The target is bis(5'-nucleosyl)-tetraphosphatase [asymmetrical] from Pancrustacea.

Target sequence: MNNVPLRAAGTLLFRVISNEIQYLLMQASDGEHHWSPPKGHLEEGENEREAAVRETVEEAGIGLQDYDILNFKESLSYEVKGRPKVSVYFLARLKDPNKKITMSEEHQDYKWLNLKMAKDIAQFQDLCSLLDRCEEFIRTNCDM

Starting minibinder sequence: QQQQRSDRRYAERLQVAREYYQQLIQAARRKARGATSRRGRREQRAIAARLQLRYARFLQRMQRRRLRYLYRQRRRGRRQQRRQRQ

Co-folded model of the target and the binder:
């Protein structure tokens, strides 16, 4: 049955450095080399939070001890090749803003980008809108 | 030098993931040893087993991607060598 949605989860990881909010985006090695936060499909028996944490370890080398997951998450719903897909992003703050990112061969680059630059490089409307809402949440709820 | 840096990054990713999975597996095993019921013990052992399977799948994906990466690097090297030799 092909109507079951594909489920993915990831972290929208940010850091604050010199009073600037910066988001982690990673460039895929394959396809059109899109920029997005680390994310991937849920595995059997895995909930969305577990998948987001696992994918962040696997793709960025950042473990759960390295960040705090905030009380903000959002789902983006879209279709991939005619099949519905739901991706859940958990907003997370990096504890040490200088923590090293160790990317996989799935990615060819990564960047820490402020809101304007993140939106420019990501280019997908739903991700850009999510980044706007993340920025608002951070500025309302987090010390800088 | 570029290959050596890639090998070091690959090893670092494996180490971070190993620590992540080992921490979770050991926590489930400790909870199983401290369980006050057979049901609780069985549940924690099931959690540890699922984590071991996820870790094995992760290692398989990493190996496949590493081999694909190395294959692509070897092809680029062969093309450069053939053009230089003429």

All structures and effects on binding described here come from computed models of the complex, not from measurements.

Problem. What does R41A, in the binder's second helix, do to the starting design?

Solution. The mutation is computed to be neutral. R41 has no consistent partner on the target, so alanine has little to take away, although the variant's own pose is uncertain. The starting design remains the running best.

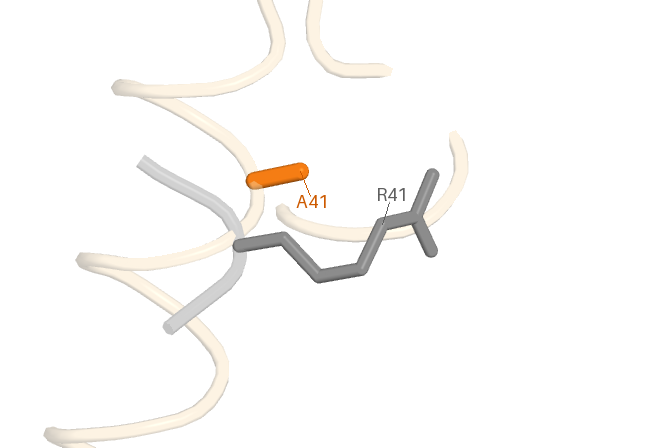
R41A has no target residue near enough to draw; in the close-ups, the old side chain is gray, the new one orange and target residues blue. In every panel, a dashed line is a polar contact in that particular model; the text follows the consensus of the predictions, so the two can differ.

Problem. How does the binder respond to F58Y, also in the second helix?

Solution. The computed effect is neutral, and phenylalanine stays. Both rings rest against target E58, so the added hydroxyl seems to contribute little.

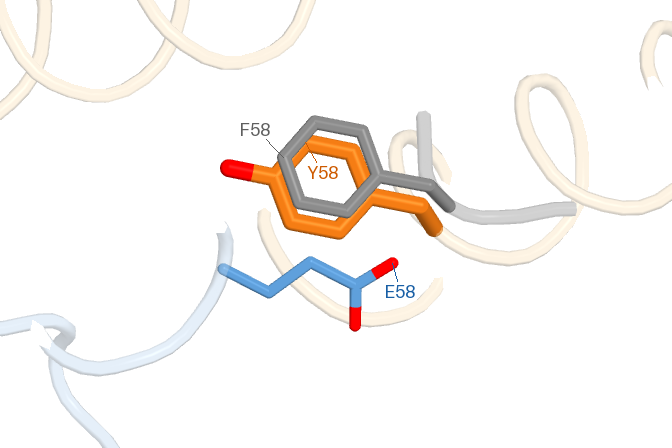
F58Y is shown with target E58.

Problem. What if the same position takes a smaller, more polar ring, with F58H?

Solution. This too is computed to be neutral and is not kept. The variant cannot be placed reliably on the target, so it is unclear whether histidine preserves the contact with target E58.

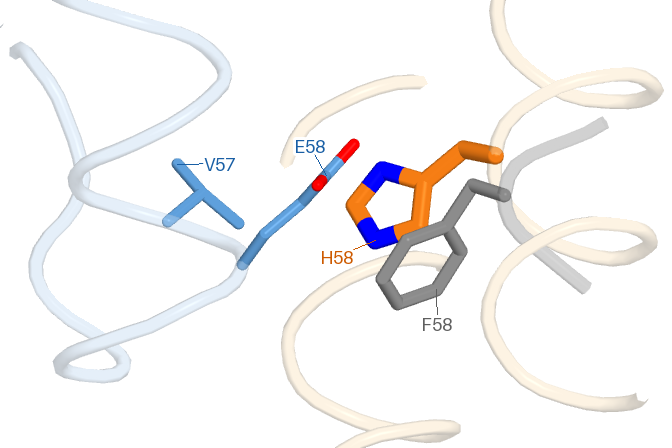
F58H is shown with target V57 and E58.

Problem. What follows from R72E, a charge reversal farther along the second helix?

Solution. No appreciable change is computed, so arginine stays. Neither side chain makes a lasting contact with the target here, which probably explains why the charge matters so little.

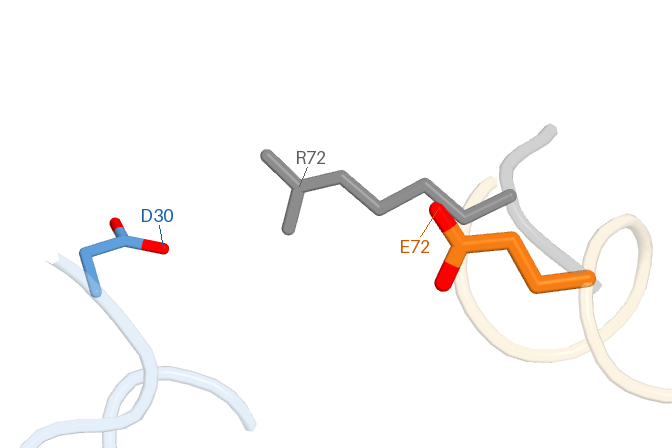
R72E is shown with target D30.

Problem. How does the same reversal fare elsewhere in that helix, as R54E?

Solution. It is computed to be unfavorable and is dropped. Binder R54 lies against target E46, close to the target's E43, E44 and E50. The variant has no reliable pose, but a plausible inference is that this acidic patch repels another carboxylate.

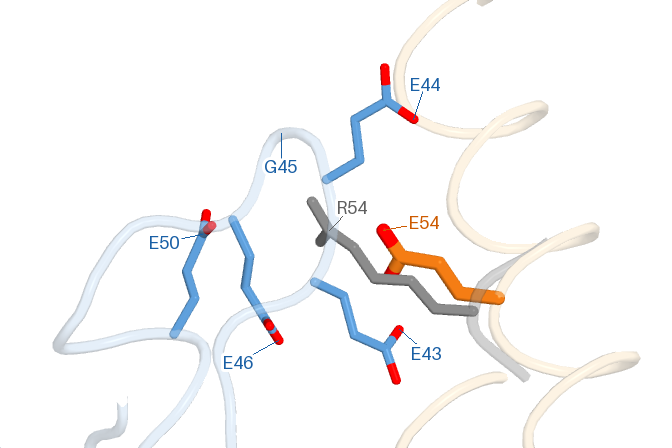
R54E, overlaid on the earlier design's pose, is shown with target E43, E44, E46 and E50.

Problem. What happens with histidine at that position, in R54H?

Solution. The step is computed to be neutral, and R54 is retained. The binder shifts on the target, and H54 keeps the contact with target E46, adds one with E43 and hydrogen-bonds to the backbone of E44. Since histidine is mostly uncharged, this patch appears to accept a polar partner without a full positive charge.

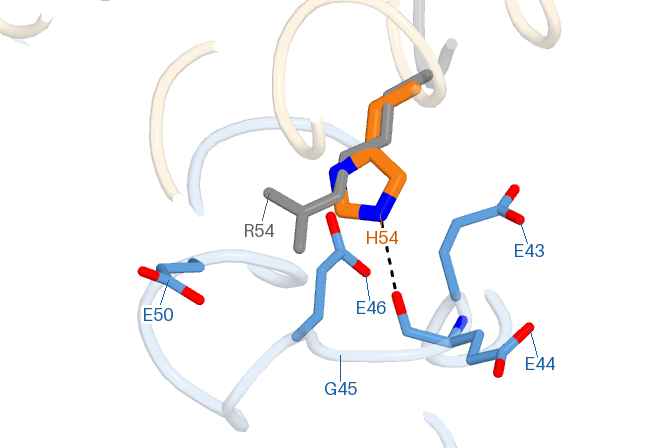
R54H is shown with target E43, E44, E46 and E50.

Problem. What comes of exchanging a ring for a flexible nonpolar chain, with F58M?

Solution. The net effect is computed to be neutral, leaving the running best unchanged. Methionine reaches target V57 as well as E58, and salt bridges appear from binder R54 to target E50 and from binder R65 to target E58. Meanwhile, binder Y20 loses contact with target R54, and binder Y21 loses its hydrogen bond to target E58. The gains and losses may simply cancel.

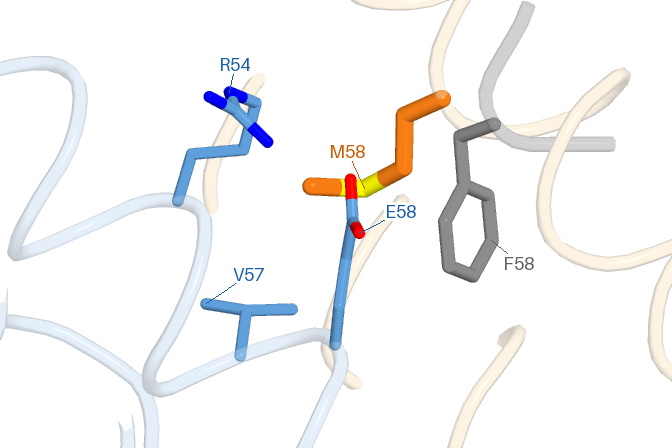
F58M is shown with target R54, V57 and E58.

Problem. How does Y20E, in the first helix, affect the design?

Solution. The mutation is computed to be unfavorable, so tyrosine stays. Y20 lies across V53, R54 and V57 on a target helix. A short, charged glutamate is probably a poor cover for those valines, though the variant's pose is too uncertain to confirm this.

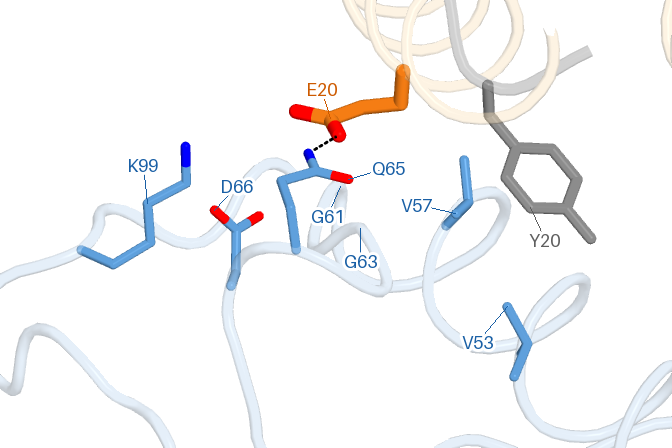
Y20E is shown with nearby target residues, including V53, V57 and D66.

Problem. What is the effect of R13L, earlier in the first helix?

Solution. It is computed to be strongly favorable and gives a new running best. R13 touches T102 and S104 in a target loop and forms a salt bridge with E105, whereas leucine keeps only the contact with S104. The contacts alone do not explain the gain. A compact nonpolar side chain may settle against this loop more easily than a long, charged one that must shed water to fit.

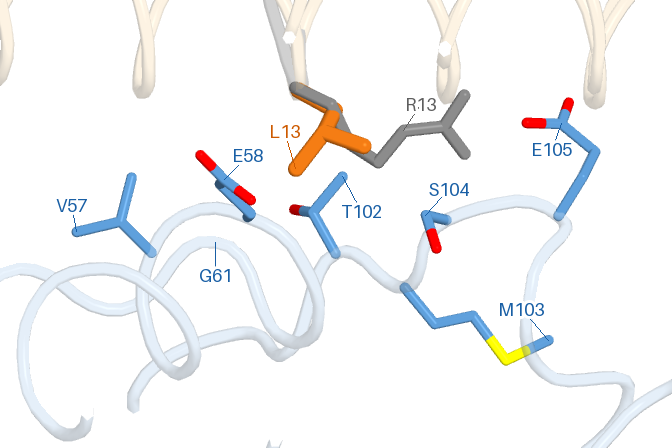
R13L is shown with nearby target residues, including V57, T102, S104 and E105.

Problem. With L13 in place, what does R66K do in the second helix?

Solution. The computed outcome is unfavorable, and R66 is retained. Arginine forms a salt bridge with target E105, which lysine only grazes. Binder S6 picks up a hydrogen bond to E105, apparently without making up the loss. Charge alone seems insufficient here, and arginine's reach and broad guanidinium group probably matter.

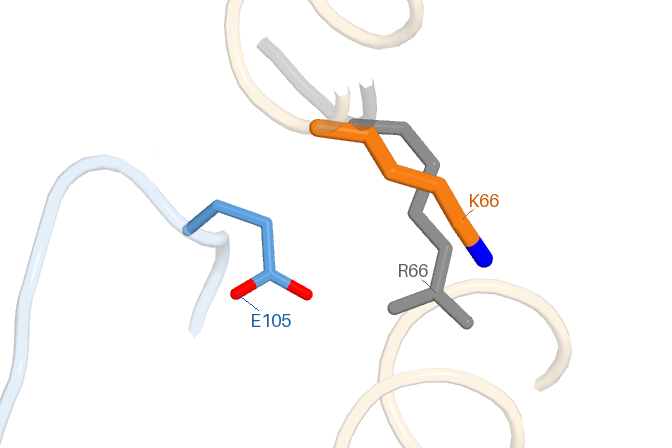
R66K is shown with target E105.

Problem. How does the running best take R61H, in the same helix?

Solution. This step is computed to be unfavorable and is discarded. R61 forms a salt bridge with target E58, despite sitting near the positive charge of target R54. Histidine avoids that repulsion but has only a hydrogen bond to target E106 in place of the bridge. The ion pair appears to be worth more.

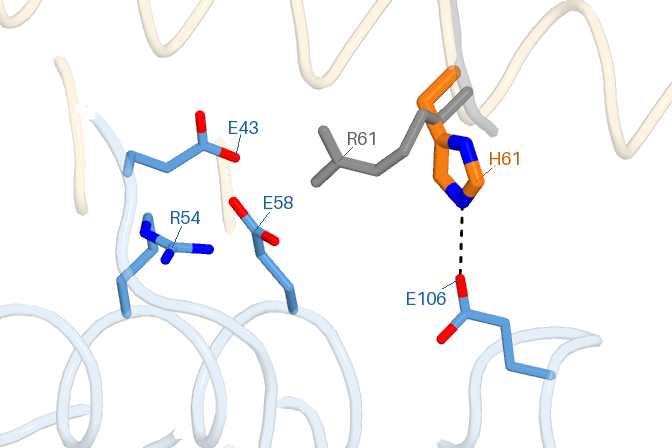
R61H is shown with target E43, R54, E58 and E106.

Problem. What does R65L bring, one helical turn farther on?

Solution. It is computed to be favorable, making R13L/R65L the running best. R65 lies against target E106 and forms salt bridges with it and with target D30. Leucine gives up both bridges but still rests on E106, and binder M62 now meets target S104. Closer nonpolar packing against the loop may outweigh ion pairs that compete with water.

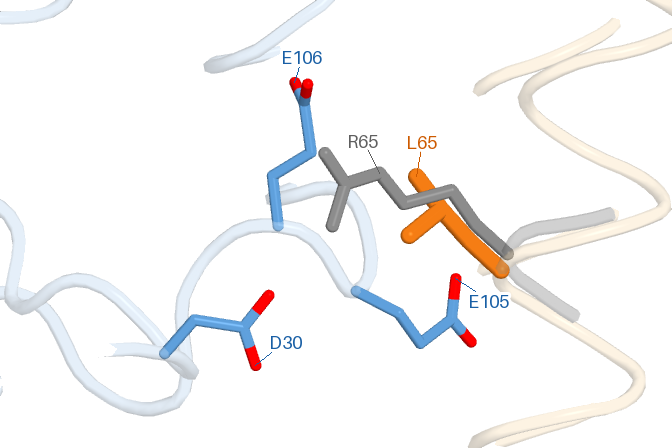
R65L is shown with target D30, E105 and E106.

Problem. What happens when position 13 takes a polar side chain of similar size, with L13Q?

Solution. The mutation is computed to be strongly unfavorable, so L13 stays. Glutamine still touches target S104 and adds a hydrogen bond to the backbone of target E58. Binder L65 gains a contact with target E105, but binder M62 loses its contact with S104. Leucine outperforms both arginine and glutamine, which suggests that nonpolar character counts for more here than an extra polar bond.

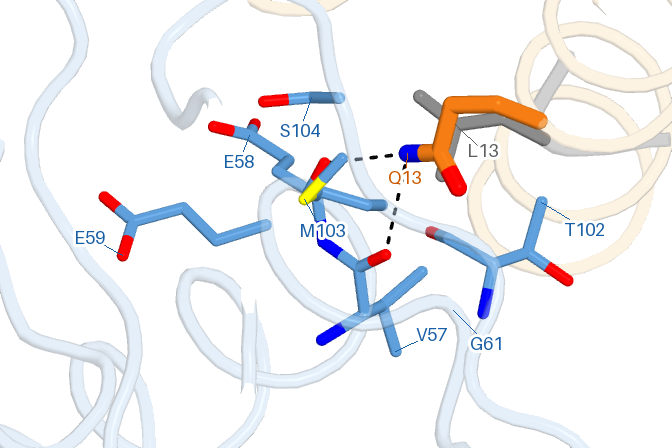
L13Q is shown with nearby target residues, including V57, E58 and S104.

Problem. How does F58H behave now that the binder carries R13L/R65L?

Solution. In this background it is computed to be strongly unfavorable and is rejected. Histidine lies against target E58, as phenylalanine does, and also hydrogen-bonds to it. Binder L13 gains a contact with target T102, while binder M62 again parts from target S104. Losing that packing may be part of the cost. The same mutation is neutral in the starting design, so its effect seems to depend on the rest of the interface.

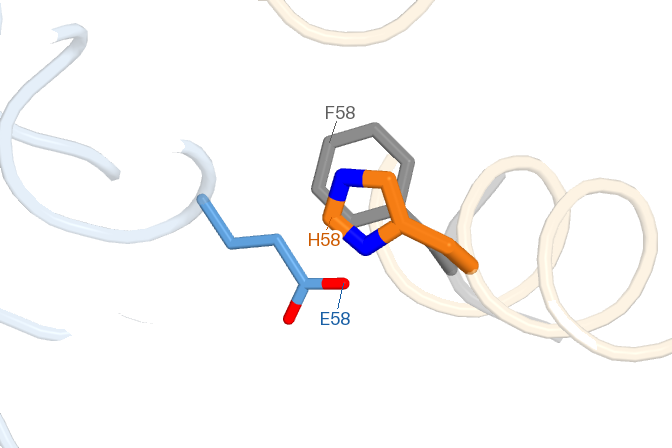
F58H is shown with target E58.

Problem. What does R9Q do near the start of the first helix?

Solution. Its computed effect is neutral, and it is not carried forward. R9 rests against target M103, whereas glutamine only brushes target T102. The contact with M103 therefore appears dispensable.

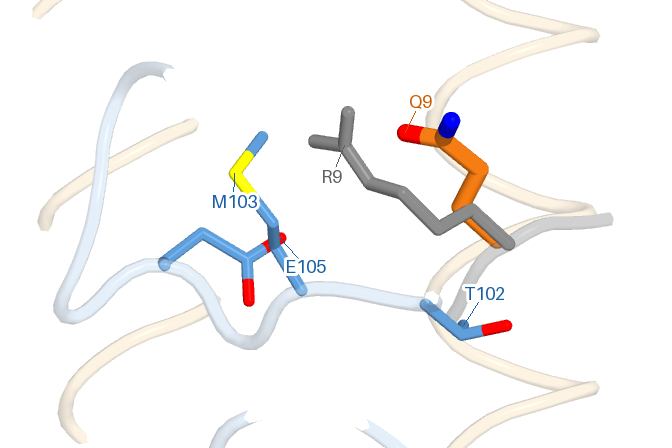
R9Q is shown with target T102, M103 and E105.

Problem. How does F58Y fare in the R13L/R65L background?

Solution. Once again the mutation is computed to be neutral, and F58 stays. Tyrosine keeps the same contact with target E58. Unlike histidine, it retains a six-membered ring, which may preserve the local fit.

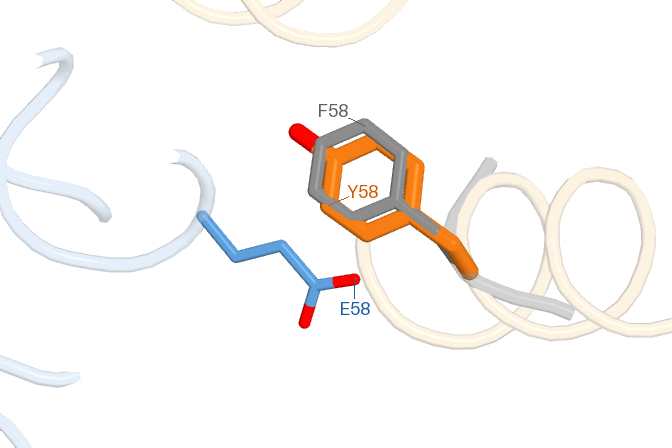
F58Y is shown with target E58.

Problem. What results from enlarging a small side chain in the first helix, with A17V?

Solution. The step is computed to be neutral, so alanine is kept. A17 scarcely reaches target V57, while valine sits against both V57 and E58, and binder L65 gains a contact with target E105. The added contacts bring no clear benefit, perhaps because valine is less suited to a helix than alanine.

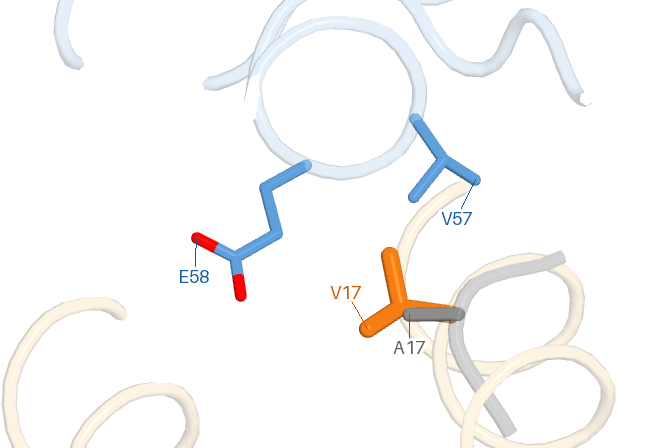
A17V is shown with target V57 and E58.

The best design overall is R13L/R65L. Its interface is modelled with confidence, and it is computed to be much more favorable than the start.

Final sequence: QQQQRSDRRYAELLQVAREYYQQLIQAARRKARGATSRRGRREQRAIAARLQLRYARFLQRMQRLRLRYLYRQRRRGRRQQRRQRQ

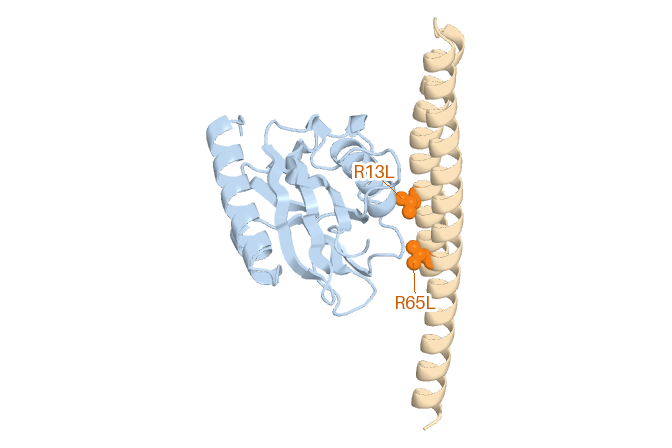
The whole final complex is shown with the target in pale blue, the binder in pale orange and the side chains that differ from the start as orange spheres.

Against this target, the predictions favor nonpolar packing supported by a few well-placed arginines. Along the target loop, they favor leucine at binder position 13 against S104 and at position 65 against E106, with binder M62 also meeting S104. On the target helix, binder Y20 covers R54 and V57, binder Y21 hydrogen-bonds to E58, and phenylalanine or tyrosine at binder position 58 rests on E58. Binder V16 on target G61 and binder Y69 on target E105 add further packing, though these two positions, like 21 and 62, are untested.

The predictions favor arginine at binder position 61, paired with target E58 and E106, and at position 66, paired with target E105. Binder position 54 faces the acidic patch around target E46 and accepts arginine or, in the starting design, histidine. The mutations tried at binder positions 9, 17, 41 and 72 matter little, although R72 pairs with target D30 in the final model and is not retested there.

The choices to avoid in the binder are glutamate at 20 or 54, arginine or glutamine at 13, histidine at 61, lysine at 66 and, once both leucines are present, histidine at 58. An added hydrogen bond or salt bridge is not in itself a sign of stronger predicted binding.